One alanine stands out at this site, a small nonpolar spot on a helix crowded with charged side chains. It belongs to an HTH cro/C1-type domain-containing protein, and the binder is a nanobody. All structures here are predicted, and every effect on binding reflects a model's assessment of the interface, not a measurement.

Target: MRNRLKELRARDGLNQTQLAKQAGVSRQTISLIERNNFMPSVLTAIKIARIFNETVETVFIIEEDEA

Starting nanobody: QVQLVESGGGLVQAGGSLRLSCAASGNIRRINGMGWYRQTPGSQRELVATIDAVGGYLAGNTNYVDSVKGRFTISGDNAKNTVYLQMSSLKPEDTAVYYCNLEDEDEEIDDDYFYWGQGTQVTVSS

Backbone model:
Amino acid sequence: MRNRLKELRARDGLNQTQLAKQAGVSRQTISLIERNNFMPSVLTAIKIARIFNETVETVFIIEEDEA
Amino acid sequence: QVQLVESGGGLVQAGGSLRLSCAASGNIRRINGMGWYRQTPGSQRELVATIDAVGGYLAGNTNYVDSVKGRFTISGDNAKNTVYLQMSSLKPEDTAVYYCNLEDEDEEIDDDYFYWGQGTQVTVSS
Repeated sequence: MRNRLKELRARDGLNQTQLAKQAGVSRQTISLIERNNFMPSVLTAIKIARIFNETVETVFIIEEDEA
Repeated sequence: QVQLVESGGGLVQAGGSLRLSCAASGNIRRINGMGWYRQTPGSQRELVATIDAVGGYLAGNTNYVDSVKGRFTISGDNAKNTVYLQMSSLKPEDTAVYYCNLEDEDEEIDDDYFYWGQGTQVTVSS
């Protein structure tokens, strides 16, 4: 699974700290998610998607071999 | 106080190649990553390519937007704090202003910062 967190943060002018505060997680958690070193909970994924005004599936993208 | 200076943009014919460079200078603490974004008038800035830093070195994972995968390559030169974007098989759709980005982090206060270059124009003629 890959994600668009770096892209969407850059689009919306948010650093990792700002996204983390809005999502209710640590900055380190955002960093791990971005690097694909941590799978977020469903709740965290939904919160992140809402922050960016995106759907979960447009933020967190399943690779073809995962589907 | 970090400055990013892009170079290497210009006019090129379709099918051609360009190499963009972005040199970072100033009070860099610990690089978290660097990347290239592009923007056309009336659109949002879009990710082109990123490279992660591991231990402050630009040697981690790379990421590309699908439309440039296989044509563009991002790389870093840690001795120069410089990131490159090698662009090959250029298409008119690649015409945009290309911006360099650096994200560094300050682990002492658990914070991070974005920095942007001024942009360099890439124009691909048909």

Numbering is sequential along each chain, with no antibody scheme. The alanine is target Ala10, initially covered by nanobody Tyr37, Phe114 and Trp116. Changes are always in the nanobody, and their contact partners in the target. Each mutant is compared with the template, the best design so far.

## Mutant 1

Ala53→Gly alters a CDR2 residue whose backbone hydrogen-bonds to target Arg35. In CDR3, Asp110→Asn neutralizes a partner of Arg27 and Gln28, while Asp112→Glu lengthens a residue that hydrogen-bonds along Asn15, Gln16 and Thr17. Predicted affinity decreases. No reliable pose emerges, so the cause is unclear.

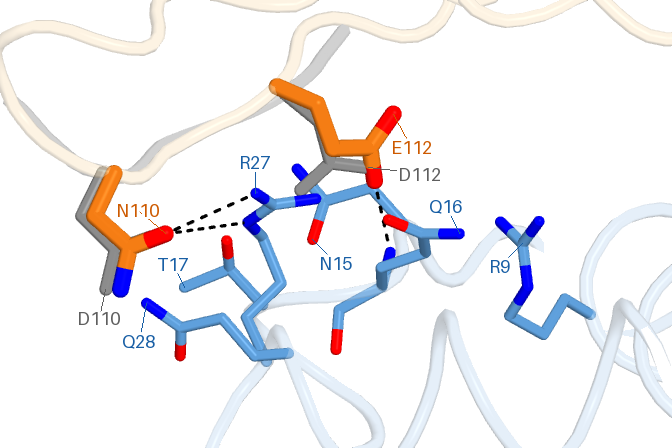
Asp112→Glu and Asp110→Asn near target Asn15, Thr17 and Arg27, with old side chains gray, new ones orange and target residues blue. The close-ups each come from a single predicted structure, whose polar contacts are dashed; some don't hold up in repeat predictions, and the text doesn't count them.

## Mutant 2

Glu103→Ile removes a salt bridge to target Arg9, Phe114→Leu shrinks the cover on Ala10, and Asp112→Glu recurs. The calculation strongly disfavors this combination and cannot place it confidently. Disturbing neighboring CDR3 contacts together may be too much.

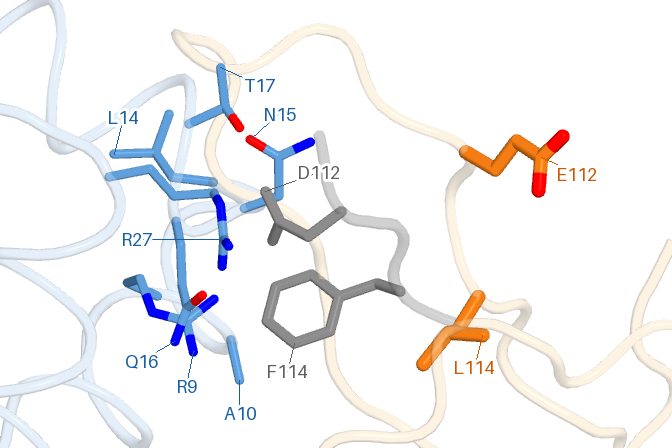
Asp112→Glu and Phe114→Leu overlaid on the template's pose, by target Ala10, Asn15 and Thr17.

## Mutant 3

Glu103→Asp shortens the partner of target Arg9, and Asp112→Glu extends the acid at Asn15 through Thr17. This is expected to be a much weaker binder, with no dependable pose. Charge is conserved, so side-chain reach probably matters.

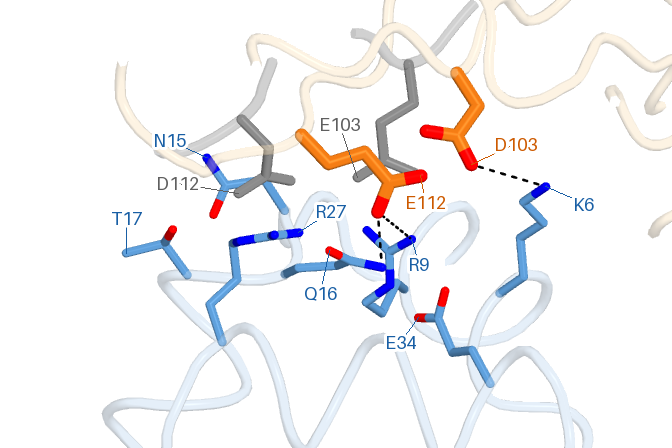
Asp112→Glu and Glu103→Asp near target Arg9, Gln16 and Thr17.

## Mutant 4

Asp110→Met, Asp111→Trp and Asp112→Gly replace the aspartates facing target Arg27, Gln28 and Asn15 through Thr17. The set is predicted to destabilize the complex severely. The docking is uncertain, but stripping carboxylates from beside so many hydrogen-bond donors is a plausible cause.

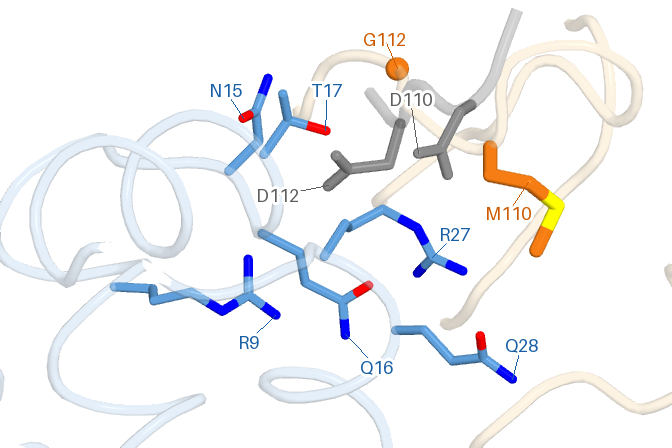
Asp112→Gly and Asp110→Met near target Thr17, Arg27 and Gln28.

## Mutant 5

Glu105→Gln neutralizes a salt bridge to target Arg27, and Phe114→Tyr adds a hydroxyl to the ring on Ala10. Predicted affinity is essentially unchanged, and the template stays. Gln105 rests against Arg27, while Tyr114 touches Ala10 and Asn15 and hydrogen-bonds to the Ala10 backbone. Either the bridge is dispensable or the effects cancel.

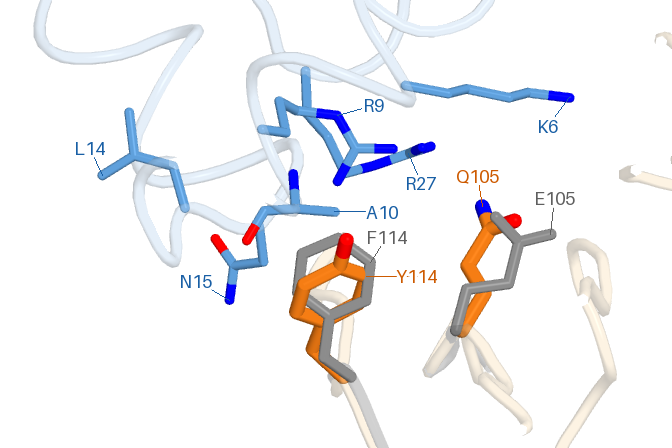
Phe114→Tyr and Glu105→Gln with target Ala10, Asn15 and Arg27.

## Mutant 6

Ala53→Tyr adds bulk by target Arg35, Glu105→Ser gives up a bridge to Arg27, and Asp112→Glu again alters the contact with Asn15 through Thr17. By the model, this mutant is far less likely to bind, and its placement is unresolved. Glu112 is the recurring suspect, though it has not been tested alone.

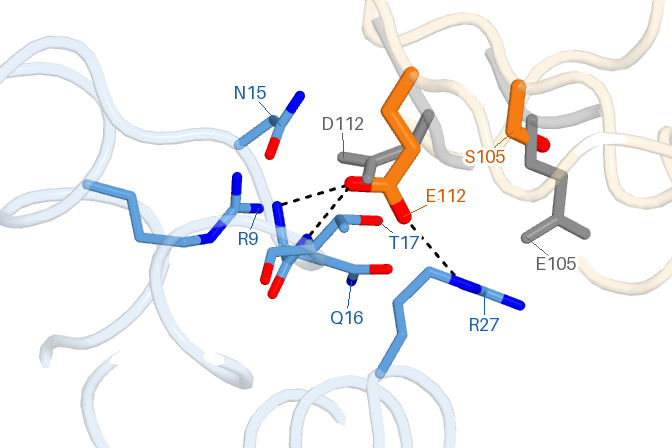
Asp112→Glu and Glu105→Ser near target Gln16, Thr17 and Arg27.

## Mutant 7

Asn101→Leu changes a residue with no consistent target contact, Glu105→Trp replaces a partner of Arg27, and Phe114→Glu swaps the ring on Ala10 for an acid. The trio is predicted to stabilize the complex and becomes the template.

Trp105 lies against target Arg27, as aromatic rings often do with arginine, and Glu114 forms a salt bridge with Arg9 and touches Asn15. Leu101 still has no lasting contact, but nanobody Thr50 and Asn61 now reach Lys6 and Arg35, respectively. The gain cannot be assigned to one change.

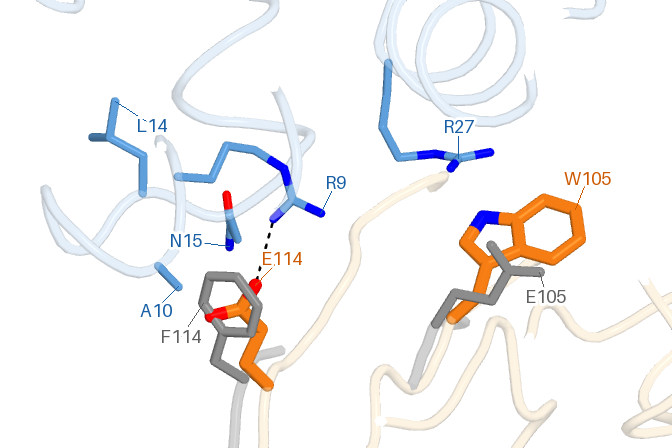
Phe114→Glu and Glu105→Trp with target Arg9, Asn15 and Arg27.

## Mutant 8

Asn32→Asp charges a CDR1 residue that hydrogen-bonds to target Gln16 and Arg35. Asp112→Glu alters the contact with Asn15 through Thr17, and Glu114→Phe removes a bridge to Arg9. The calculation has no real preference, so the template is retained.

The pose moves, however. Asp32 pairs with target Lys6 and Glu112 with Arg9, while Phe114 and Leu101 meet Ala10. Nanobody Thr50 and Asp52 lose Lys6, perhaps offsetting those gains.

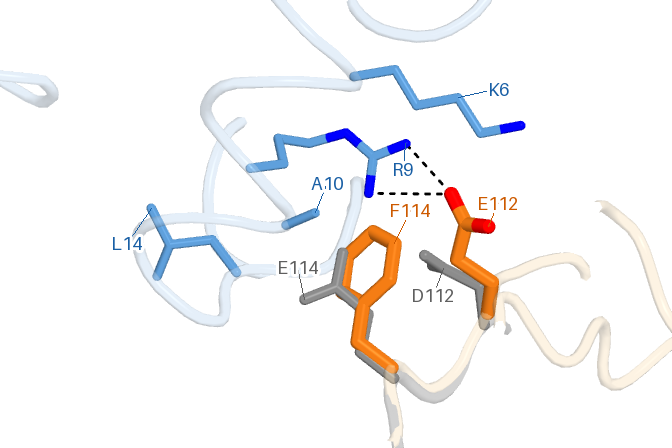
Asp112→Glu and Glu114→Phe by target Arg9 and Ala10, with the old binder overlaid on the new pose.

## Mutant 9

Asn32→Asp, at target Gln16 and Arg35, and Asp112→Glu, at Asn15 through Thr17, now come with Glu114 left in place. This is expected to be a weaker binder. Asp32 bridges to Arg35 and Glu112 to Arg27, but position 112 loses its hydrogen bonds to Thr17 and the Gln16 backbone. In this pose, the shorter aspartate seems to fit better.

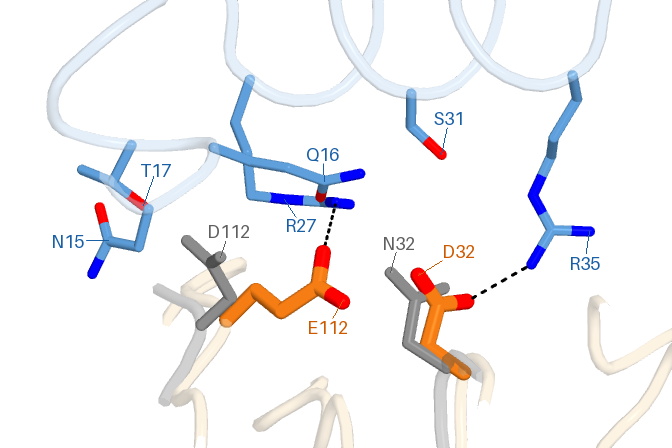
Asp112→Glu and Asn32→Asp with target Gln16, Thr17, Arg27 and Arg35.

## Mutant 10

Asn32→Gln lengthens the partner of target Gln16 and Arg35, and Asp52→Tyr replaces an acid that bridges to Lys6 and touches Arg35. Predicted affinity falls sharply. No convincing pose remains, though crowding and the lost charge pair could both contribute.

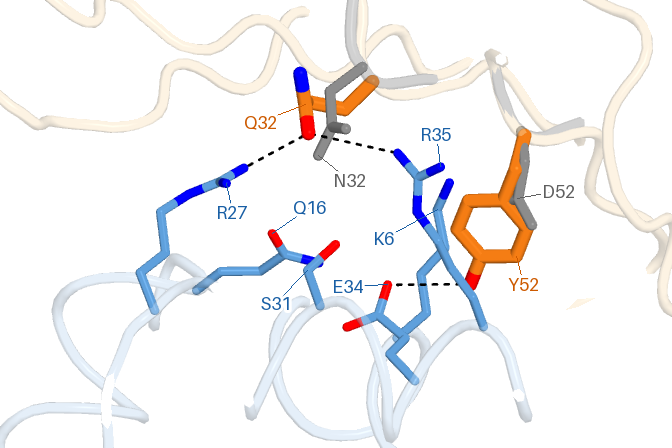
Asn32→Gln and Asp52→Tyr near target Lys6, Gln16 and Arg35.

## Mutant 11

Glu103→Met removes an acid that bridges to target Arg9 but also sits near the like-charged Glu34. Glu114→Phe removes another bridge to Arg9. The pair is favored by the calculation and is carried forward.

The nanobody repositions. Met103 lies along target Lys6, and Phe114 spreads over Arg9, Ala10 and Gly13 through Asn15. Nanobody Asn32 leaves Gln16 and Arg35 for Lys6, and Asp112 now pairs with Arg9. Nonpolar packing and relief of repulsion may outweigh the lost bridges.

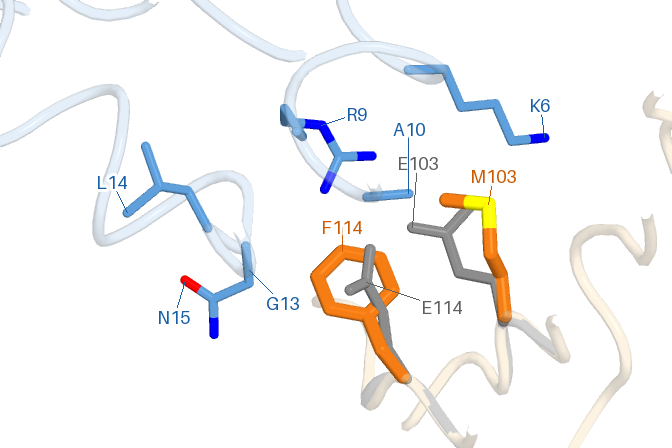
Glu114→Phe and Glu103→Met by target Lys6, Arg9 and Ala10, with the old binder overlaid on the new pose.

## Mutant 12

Asn32→Asp and Asp112→Glu return, with Asn32 now making a backbone hydrogen bond to target Lys6 and Asp112 bridging to Arg9. Predicted affinity increases, making this the template.

Asp32 forms a salt bridge with Lys6, and Glu112 keeps Arg9 despite approaching Glu34. The pair that was disfavored in mutant 9 has different partners in this pose, which probably explains the reversal. This sequence also differs from mutant 8 only at position 103, so here the model prefers methionine to glutamate.

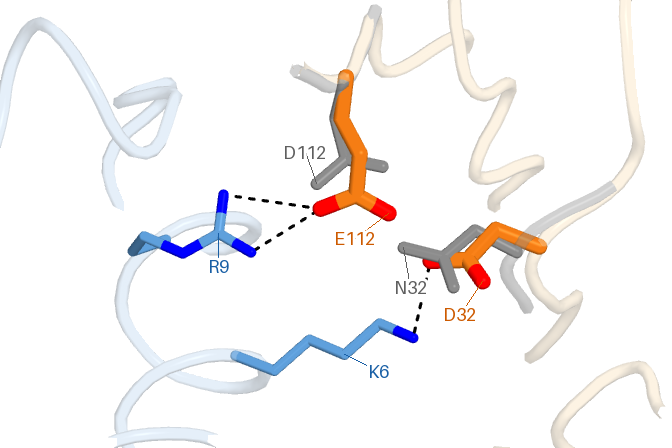
Asp112→Glu and Asn32→Asp with target Arg9 and Lys6.

## Mutant 13

Asp32→Trp removes a bridge to target Lys6, and Leu101→Lys puts a charge where leucine now touches Ala10. The model finds binding much less likely and offers no trustworthy pose. Losing an acid while adding a base probably suits this arginine-rich surface poorly.

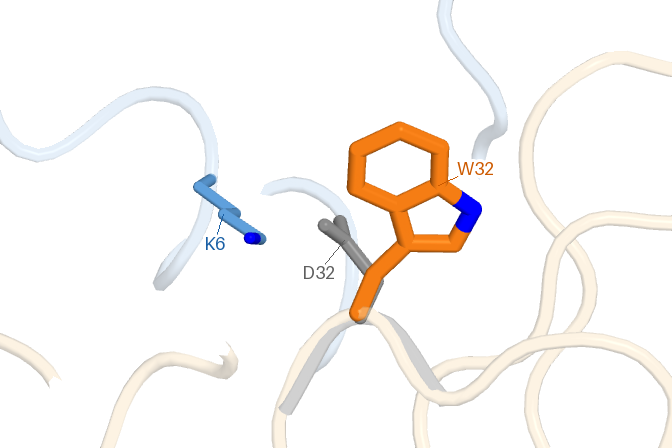
Asp32→Trp overlaid on the template's pose beside target Lys6.

## Mutant 14

Asp110→Tyr replaces the acid paired with target Arg27, and Phe114→Tyr modifies the ring on Arg9 and Ala10. Together they are predicted to destabilize the complex. Tyr114 gains hydrogen bonds to Arg9 and the Leu14 backbone, but Tyr110 holds Arg27 only through its backbone, and nanobody Asp111 loses a hydrogen bond to Asn15. Those losses are the likelier cause.

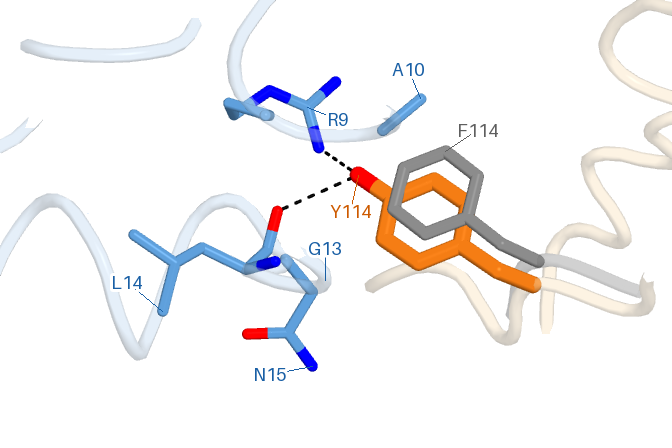
Phe114→Tyr with target Arg9, Ala10 and Leu14.

## Mutant 15

Leu101→Tyr enlarges the contact with target Ala10. Asp111→Pro removes the residue that now hydrogen-bonds along Asn15 through Thr17, as Asp112 originally did. The calculation heavily disfavors the pair, leaving the pose undetermined. Proline cannot reproduce those bonds, and tyrosine may crowd the alanine.

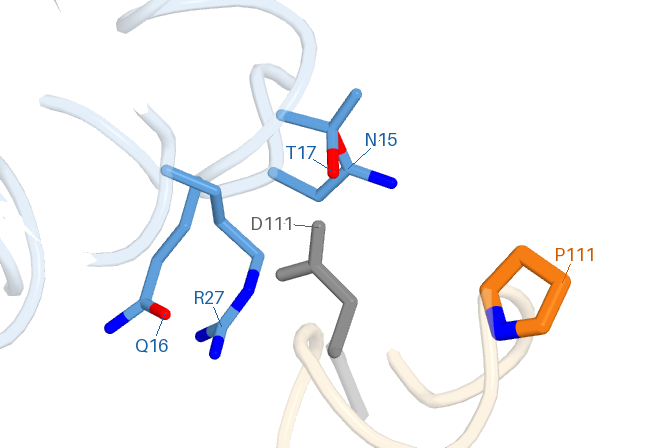
Asp111→Pro overlaid on the template's pose by target Asn15, Gln16 and Thr17.

## Mutant 16

Asp111→Ala deletes the carboxylate at target Asn15 through Thr17, and Phe114→Lys replaces the ring on Arg9 and Ala10. A far weaker binder is expected. Without a credible pose, lost hydrogen bonds and repulsion from Arg9 remain only plausible explanations.

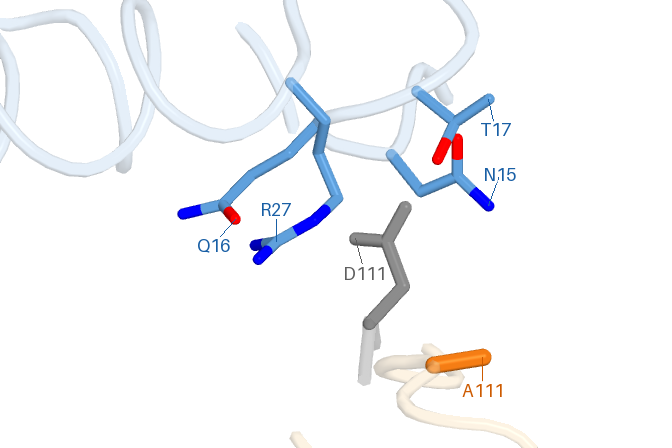
Asp111→Ala overlaid on the template's pose by target Asn15, Gln16 and Thr17.

## Mutant 17

Asp110→Pro, Asp111→Ser and Glu112→Asp alter the partners of target Arg27, Asn15 through Thr17, and Arg9, respectively. Predicted affinity drops steeply, and the model cannot settle the docking. Asp112 was tolerated in mutant 11, which points toward the other two changes.

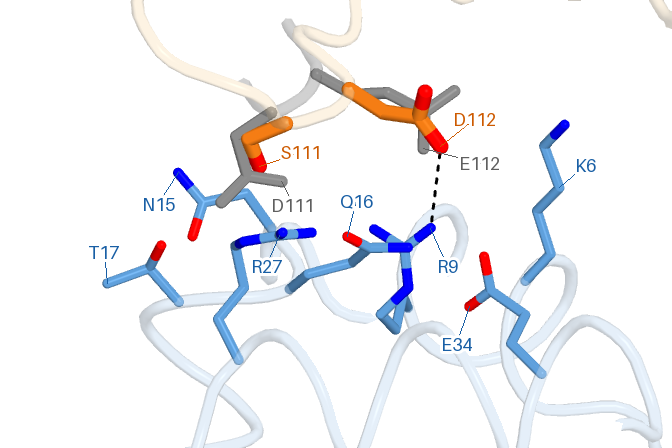
Asp111→Ser and Glu112→Asp near target Arg9, Asn15 and Thr17.

## Mutant 18

Asp52→Lys reverses the charge on a partner of target Lys6, and Leu101→Arg places a base at Ala10. These are predicted to destabilize the complex greatly. No firm pose results, but repulsion from Lys6 and Arg9 is a reasonable guess.

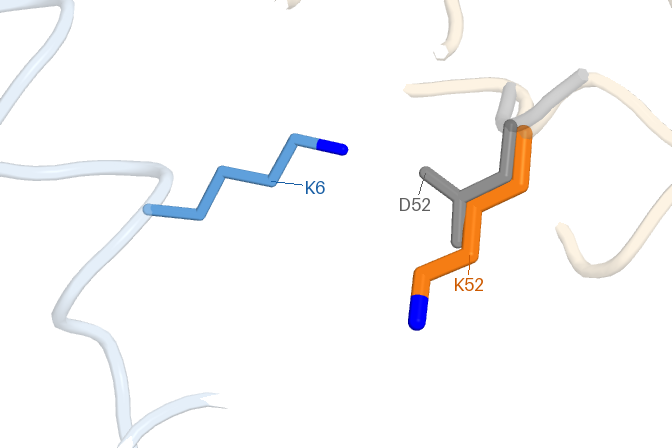
Asp52→Lys overlaid on the template's pose beside target Lys6.

## What this target wants

The best design is mutant 12, carrying Asn32→Asp, Asn101→Leu, Glu103→Met, Glu105→Trp and Asp112→Glu. It is expected to be a much stronger binder than the start, although confidence in its predicted interface is only moderate.

Final nanobody: QVQLVESGGGLVQAGGSLRLSCAASGNIRRIDGMGWYRQTPGSQRELVATIDAVGGYLAGNTNYVDSVKGRFTISGDNAKNTVYLQMSSLKPEDTAVYYCLLMDWDEEIDDEYFYWGQGTQVTVSS

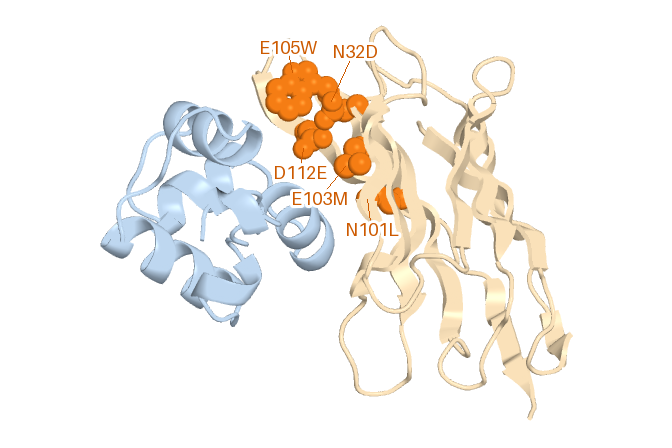
The final complex, with the target pale blue, the nanobody pale orange and side chains that differ from the start as orange spheres.

The predictions favor a nonpolar center ringed by acids. Nanobody Leu101, Phe114 and Trp116 cover target Ala10, while Met103 lies on Lys6 and Trp105 on Gln16. Framework residues Tyr37, Gln44 and Leu47 engage target Glu7 and Arg11.

Around that center, nanobody Asp32 and Asp52 pair with target Lys6, Glu112 with Arg9, and Asp110 with Arg27. In both poses an aspartate hydrogen-bonds along target Asn15 through Thr17, first from position 112 and finally from 111.

The calculations argue against bases at nanobody positions 52, 101 and 114, bulky aromatics replacing the partners of Lys6, and loss of Asp110 or Asp111, though these changes were all tested in combinations. Whether aspartate or glutamate is favored at 112 appears to depend on the pose, so check a residue's current partners before reusing a change.